# Substitutions in a nanobody against a host attachment protein

An arginine, long and positively charged, sat on a helix of the target at a site that also took in hydrophobic strand residues and the C-terminal tail. The target was the host attachment protein of Deltaproteobacteria bacterium HGW-Deltaproteobacteria-12, possibly just one domain of it, and the binder was a 118-residue nanobody (VHH). Every structure and binding outcome here came from prediction, not measurement.

Target sequence: MAAKIGLWLDERQAVIVSVTNMSAEITKVKSAIKDEIHAVNNVSSNSEARQDPAAARRNKIKMEEVLGPYYDAIIDNIWSAGEIVIFGAGDAKYELKNRLGKNNLARRIVVFEDADKMADDQIMDKVRQYSS

Starting nanobody: QVQLVESGGGLVQAGGSLRLSCAASGSTFSDYNMGWYRQAPGKQRDFLAVITDDGITLYADSVKGRFTISRDNAKNTAYLQMNSLKVEDTAVYYCAALDPFSSPPYYWGQGTQVTVSS

Structure prediction before any mutation:
Amino acid sequence: MAAKIGLWLDERQAVIVSVTNMSAEITKVKSAIKDEIHAVNNVSSNSEARQDPAAARRNKIKMEEVLGPYYDAIIDNIWSAGEIVIFGAGDAKYELKNRLGKNNLARRIVVFEDADKMADDQIMDKVRQYSS
Amino acid sequence: QVQLVESGGGLVQAGGSLRLSCAASGSTFSDYNMGWYRQAPGKQRDFLAVITDDGITLYADSVKGRFTISRDNAKNTAYLQMNSLKVEDTAVYYCAALDPFSSPPYYWGQGTQVTVSS
Repeated sequence: MAAKIGLWLDERQAVIVSVTNMSAEITKVKSAIKDEIHAVNNVSSNSEARQDPAAARRNKIKMEEVLGPYYDAIIDNIWSAGEIVIFGAGDAKYELKNRLGKNNLARRIVVFEDADKMADDQIMDKVRQYSS
Repeated sequence: QVQLVESGGGLVQAGGSLRLSCAASGSTFSDYNMGWYRQAPGKQRDFLAVITDDGITLYADSVKGRFTISRDNAKNTAYLQMNSLKVEDTAVYYCAALDPFSSPPYYWGQGTQVTVSS
């Protein structure tokens, strides 16, 4: 029975590690964001907020609508976990946390950390080091 | 908002034991997951243990079997029992309260020094 799930995520992908007594498995969920669009929106939203806050809010809302299926797919993979360990870069982990809250799953989050992108095996090793 | 104060740190010989306490004030303690972290000089803060509001525990592999996290909700206190201490356990130890509904989700204590001598 899978009691613990850990994941690393940013706005481009989530690397999900499901740990049971005897095994760990990786599942990847990728967003539909293209590198070009992600880079422009990331830089523009900081600058636009200082110069034109209304446009920055519209761009952020559009980005969240594009990312909706991505976060839904992540939640589909983790909703049954007893404990959730979350790492990630940038704002993606906060958006996931908010959506877990709307699904009554936020109390399952036991670790919530900033982490730069790392190799899949490093993510797996990190998740396995949280043991009961 | 919650305020956290660690105590119980100090100097101890290798092989010895210490019990750290983390007293919470300000908010409903029973709503938080409570954790312990440590930071050695020049290193990032490392996870050690967490205990959920309903008593589920997780440990870092490096301390599993030697360290035990517990909580007493009536006293608004979390504990870290540290046994079989090693010189590499020397660090500043921090208590953390995780509120998954706040942003940022962690409240941190000020830290307590643990020094393990050979």

Residues are numbered sequentially along each chain, not by an antibody scheme. Each trial made substitutions in the working design, the best nanobody up to that point, and was compared with it.

## Trial 1: T57G and P100D

The nanobody's Thr57, in CDR2, only grazed the target's Ser132. Pro100, in CDR3, lay against the target's Ala106 and made a backbone hydrogen bond to Lys97. Predicted binding was greatly reduced, and the variant could not be placed confidently on the target. Adding glycine and removing proline may have loosened both loops.

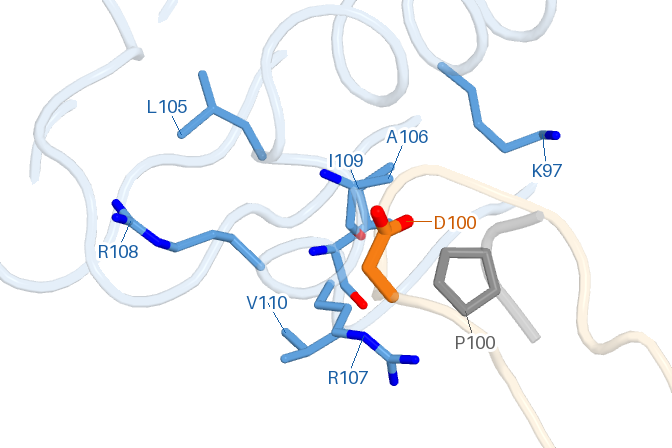
P100D near the target's Lys97, Ala106 and Arg107, with the old side chain gray, the new one orange and target residues blue. Only one of the repeated predictions is pictured each time, with dashes for its possible hydrogen bonds; the text goes by what most predictions agree on, which may be fewer bonds.

## Trial 2: F101G and P105T

In CDR3, Phe101 rested on the target's Ala106 and Arg107, and Pro105 on its Phe112. The variant scored far below the working design and had no reliable pose. Losing the phenyl ring could have uncovered the target's helix, though this trial could not separate the substitutions.

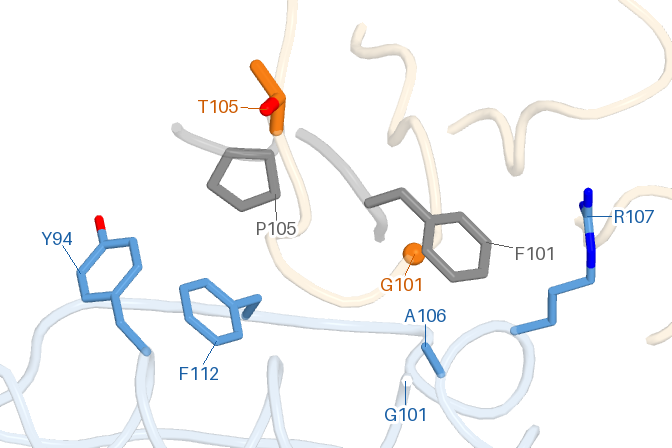
F101G and P105T beside the target's Ala106, Arg107 and Phe112.

## Trial 3: L58D and Y59S

Leu58 of CDR2 nestled among the target's Glu83, Val110, Ser131 and Ser132, while Tyr59 hydrogen-bonded to Ser131, backbone to backbone. The pair was predicted to destabilize the complex severely, leaving the binding mode uncertain. An aspartate would probably be unwelcome between a valine and another acid.

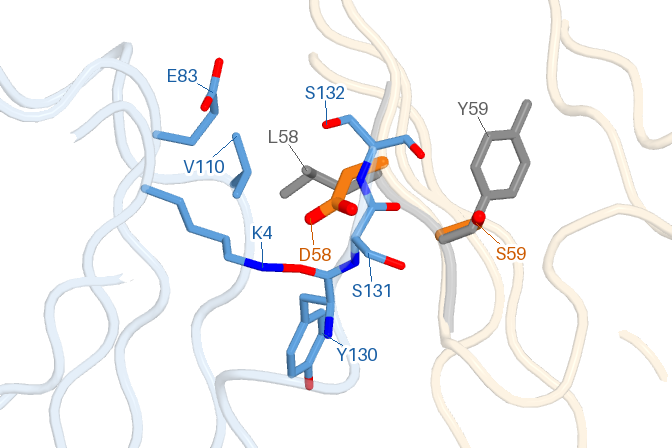
L58D and Y59S with the target's Glu83, Val110 and Ser131.

## Trial 4: L58I and Y106E

Leu58, from the patch around the target's Val110, became its branched isomer. Tyr106 of CDR3 had leaned on the target's Phe112 and hydrogen-bonded to its backbone. Predicted binding was sharply reduced, with no trustworthy pose. Trading an aromatic ring for a charge beside Phe112 seemed the likelier cause, although isoleucine was not tested alone.

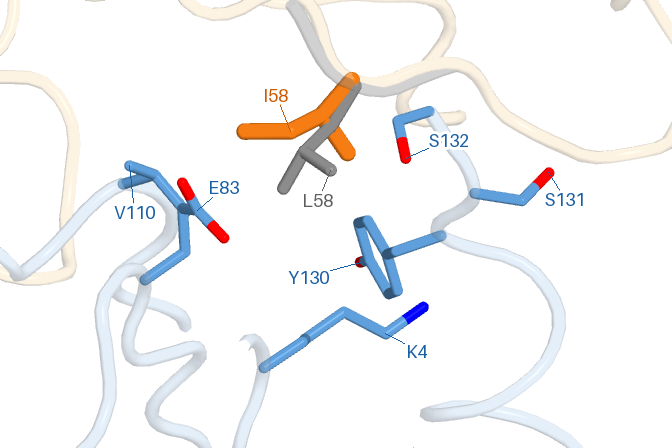
L58I among the target's Glu83, Val110 and Tyr130.

## Trial 5: T52G, L58N and F101V

The nanobody's Thr52 brushed the target's Val110, Leu58 packed against that same valine, and Phe101 covered Ala106 and Arg107. This combination scored far below the working design, and its placement was unresolved. Each new residue was smaller or more polar, which plausibly thinned the hydrophobic contact.

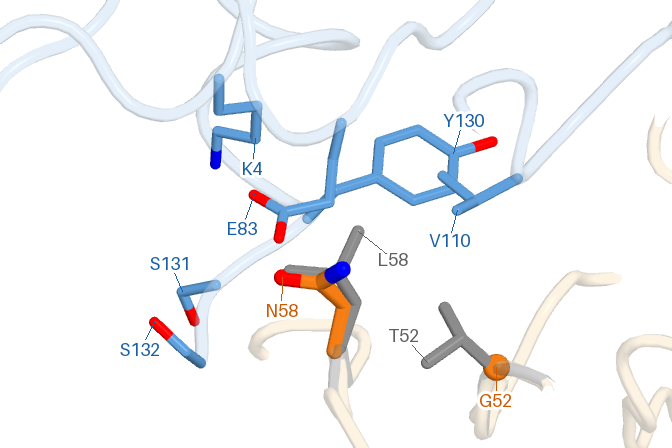
T52G and L58N near the target's Glu83 and Val110.

## Trial 6: D31S, I56D and L98Y

Asp31 of CDR1 made a backbone hydrogen bond to the target's Arg107. Ile56 of CDR2 lay on the target's Glu83, and Leu98 of CDR3 on its Val110. The substitutions were predicted to destabilize the complex strongly, and no dependable pose emerged. Asp56 may have repelled Glu83, and a tyrosine ring may have fitted poorly at Val110.

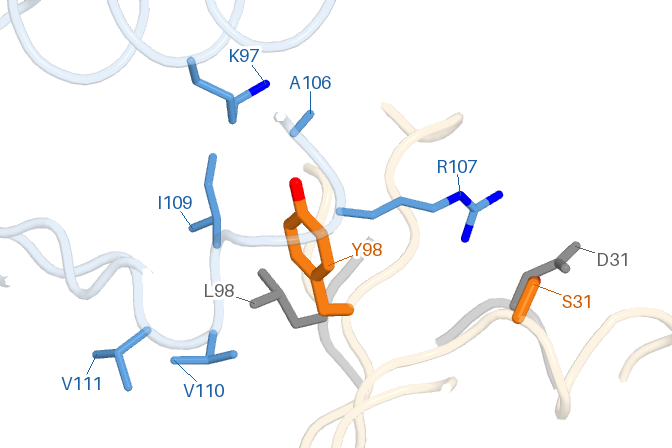
D31S and L98Y with the target's Arg107, Ile109 and Val110.

## Trial 7: Y59D, S102Q and S103M

Tyr59 paired with the backbone of the target's Ser131. In CDR3, Ser102 made a backbone hydrogen bond to the target's Lys97, and Ser103 just reached Tyr94. A large reduction in predicted binding followed, without a convincing pose. Backbone bonds can survive a change of side chain, so the old contacts did not readily explain this.

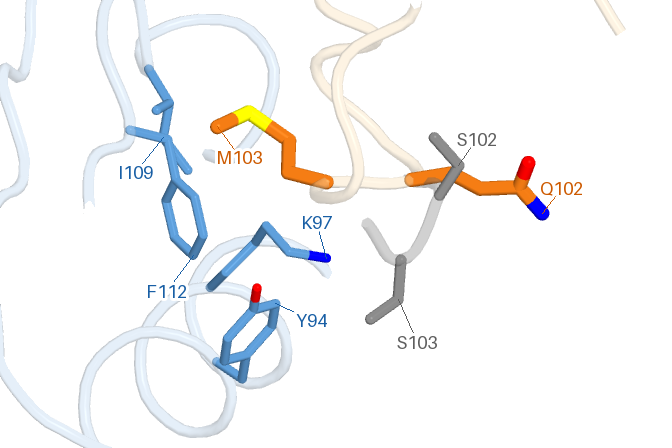
S102Q and S103M near the target's Tyr94 and Lys97.

## Trial 8: Y59A, L98E and Y106M

The nanobody's Tyr59, Leu98 and Tyr106 met the target at Ser131, Val110 and Phe112, respectively. Replacing them gave a variant that scored far below the working design and lacked a confident placement. A glutamate against valine would be costly to bury, and methionine could not reproduce tyrosine's flat ring.

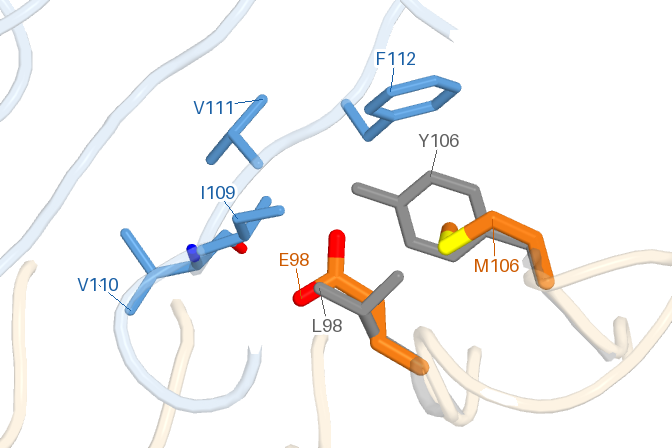
L98E and Y106M along the target's Val110, Val111 and Phe112.

## Trial 9: D53L and P105T

Asp53 of CDR2 formed a salt bridge with the target's Arg107, and Pro105 of CDR3 sat against its Phe112. Predicted binding was greatly improved, and this variant became the working design.

Leu53 packed against Arg107 while the nanobody's Asp54 took over the salt bridge, so the arginine apparently gained nonpolar cover and kept a counter-charge. Thr105 stayed on Phe112 and also packed against and hydrogen-bonded to the target's Lys97. The nanobody's Val50 and Thr52 settled onto Val110 as Leu98 left it, and Pro100 lost its bond to Lys97.

Neither substitution could be credited alone. P105T had also appeared in trial 2, which suggested that F101G was the liability there.

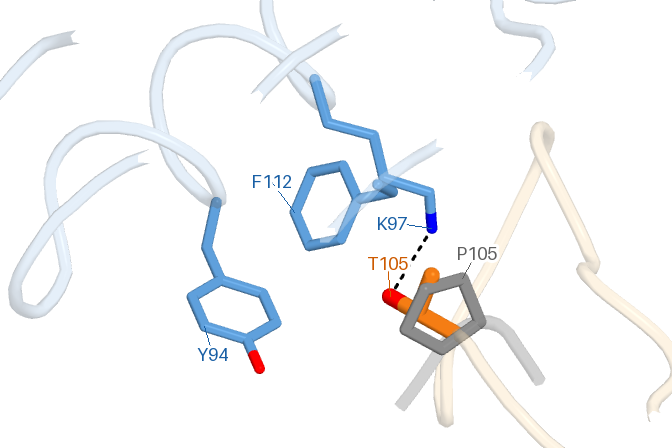
P105T beside the target's Tyr94, Lys97 and Phe112.

## Trial 10: V50P and D99Q

Val50 of CDR2 now touched the target's Val110, and Asp99 of CDR3 made a backbone hydrogen bond to its Lys97. The pair was predicted to destabilize the complex heavily, and the pose became uncertain. Proline may have distorted the nanobody's strand, while glutamine removed a negative charge near the lysine.

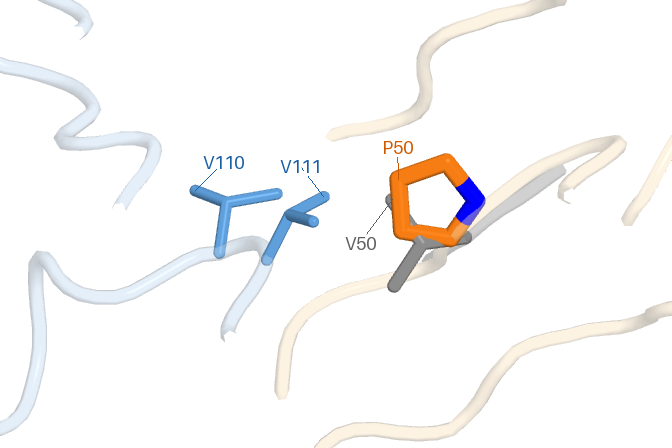
V50P facing the target's Val110 and Val111.

## Trial 11: D54E and S102A

The nanobody's Asp54 lay against the target's Arg107 in a salt bridge, and the backbone of Ser102 bonded to Lys97. Though both substitutions were conservative, the variant scored far below the working design, with no reliable placement. The bridge may have needed aspartate's shorter reach, or the serine hydroxyl may have helped shape CDR3.

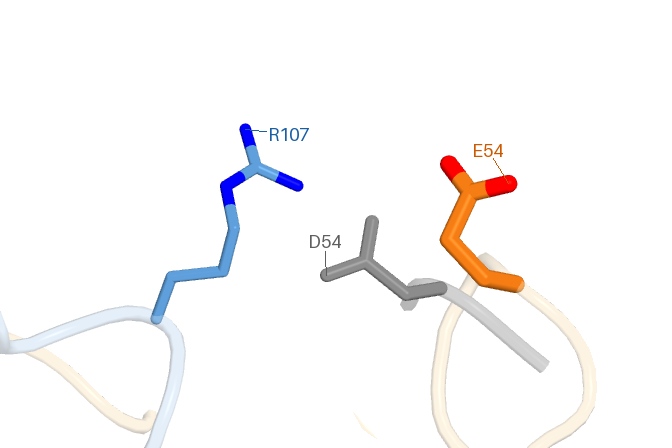
D54E next to the target's Arg107.

## Trial 12: L53V and D54R

Leu53 and Asp54 of CDR2 both contacted the target's Arg107, the latter through its charge. Predicted binding was drastically reduced, and no credible pose was found. Setting arginine against arginine probably turned attraction into repulsion, and valine offered less cover than leucine.

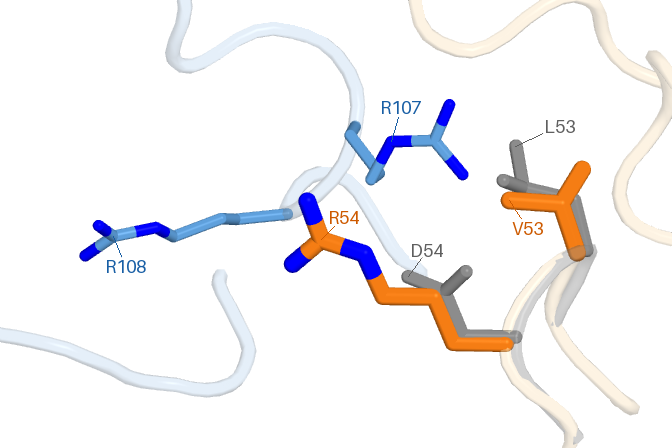
L53V and D54R near the target's Arg107 and Arg108.

## Trial 13: L53Y, T57L and S103E

The nanobody's Leu53 rested on the target's Arg107. Thr57 skimmed the target's Ser131 and Ser132, and Ser103 made only marginal contact with its Lys97. Together the substitutions were predicted to destabilize the complex greatly, leaving its geometry in doubt. The contacts offered no clear reason, since tyrosine can stack on arginine and glutamate can pair with lysine.

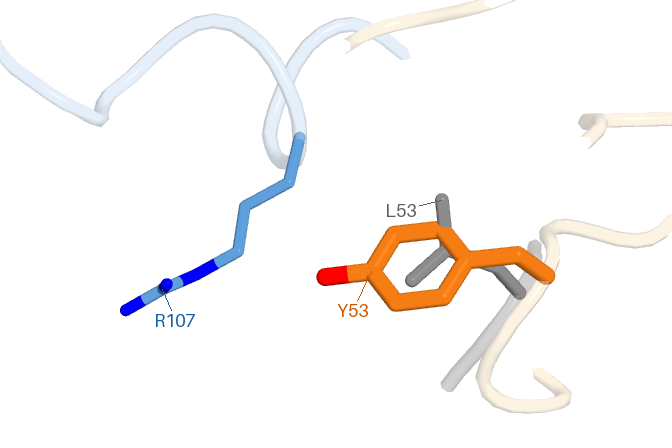
L53Y alongside the target's Arg107.

## Trial 14: L53W, L58V and Y59W

In CDR2, Leu53 lay on the target's Arg107, Leu58 touched its Val110, Ser131 and Ser132, and Tyr59 held the backbone bond to Ser131. The variant scored above the working design and replaced it.

Trp53 remained against Arg107, where an indole could offer a broad face for cation–π contact. Val58 packed on the target's Glu83, Val110 and Tyr130. Trp59 kept the backbone bond and also lay against Ser131 and Ser132, so the larger ring seemed to take over the tail contacts that position 58 gave up.

The salt bridge to Arg107 passed from the nanobody's Asp54 to Asp31, and Asn33 gained a hydrogen bond to that arginine's backbone. Leu98 returned to Val110, Thr52 left it, and the framework's Lys64 lost a hydrogen bond to Ser131. The gain could not be assigned to any single substitution.

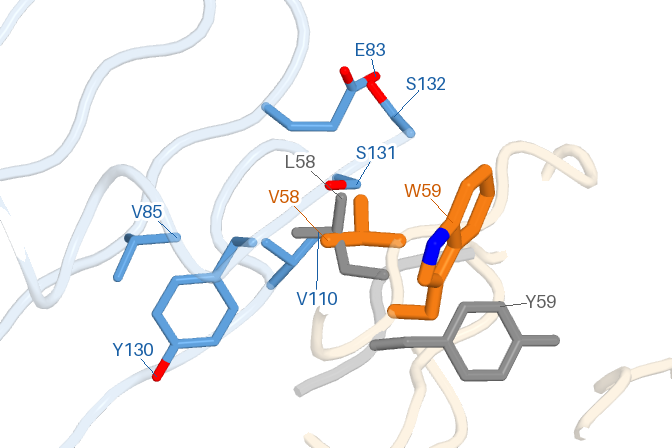
L58V and Y59W with the target's Glu83, Val110, Tyr130, Ser131 and Ser132.

## Trial 15: V50T and L98F

The nanobody's Val50 and Leu98 both pressed on the target's Val110, with Leu98 also reaching Ile109. Predicted binding was much reduced, and the pose could not be trusted. Threonine brought a hydroxyl to a nonpolar patch, and phenylalanine, like tyrosine earlier, may have been too bulky at position 98.

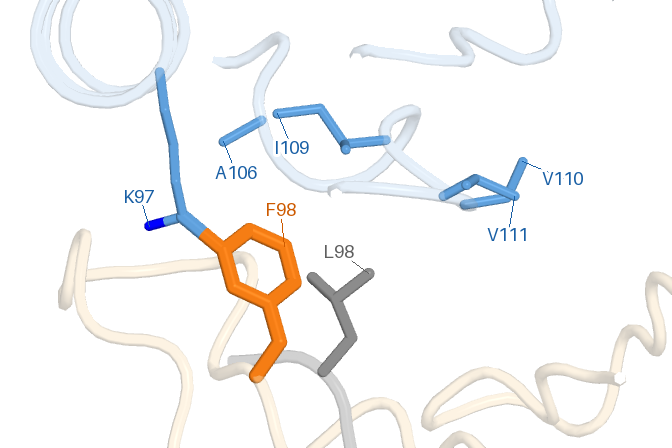
L98F near the target's Ile109 and Val110.

## Trial 16: D99F and S102N

Asp99 and Ser102 of CDR3 each made a backbone hydrogen bond to the target's Lys97. The variant scored far below the working design and had no well-defined pose. These side chains may have supported the loop shape that presented its backbone to the lysine.

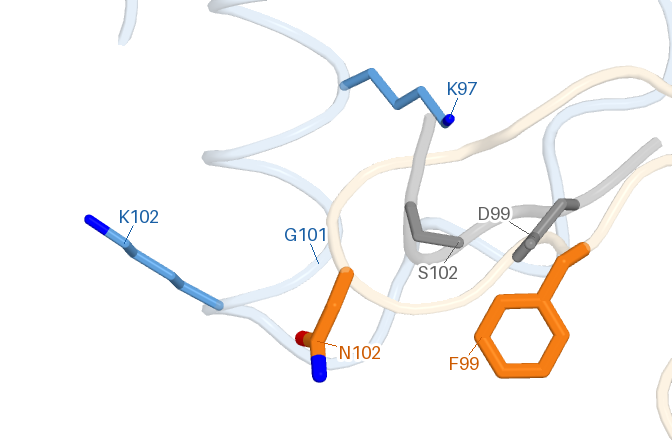
D99F and S102N beside the target's Lys97.

## The resulting design

The best design was the one from trial 14, carrying D53W, L58V, Y59W and P105T relative to the start. It scored far above the starting nanobody, and its interface was predicted with confidence.

Final nanobody: QVQLVESGGGLVQAGGSLRLSCAASGSTFSDYNMGWYRQAPGKQRDFLAVITWDGITVWADSVKGRFTISRDNAKNTAYLQMNSLKVEDTAVYYCAALDPFSSPTYYWGQGTQVTVSS

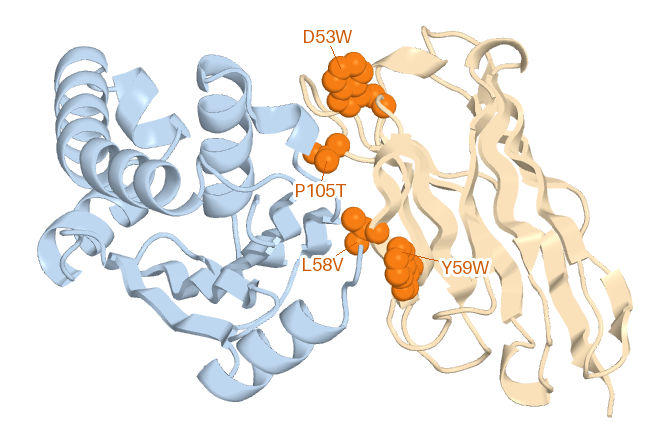
The whole final complex, with the target pale blue, the binder pale orange and side chains that differ from the start as orange spheres.

## What the target wanted from a binder

Substitutions were always tested in groups, so these preferences are inferences. At the target's Arg107, the predictions favored nonpolar cover from the binder's Trp53, Pro100 and Phe101, plus a nearby aspartate whose position could vary.

Around the target's Val110, they favored aliphatic side chains at binder positions 50, 58 and 98. The target's tail was best met by a large aromatic at 59, with backbone pairing through that residue and framework Asp61, while framework Phe47 covered Val111 and Tyr130. The target's Lys97 and Phe112 suited the binder's Thr105 and Tyr106, along with the backbone bonds of Asp99 and Ser102.

The predictions argued against acids facing the target's Glu83, a positive charge facing Arg107, and polar groups against Val110. They also disfavored variants with a ring at binder position 98, without one at 59, 101 or 106, or with Asp99 or Ser102 replaced.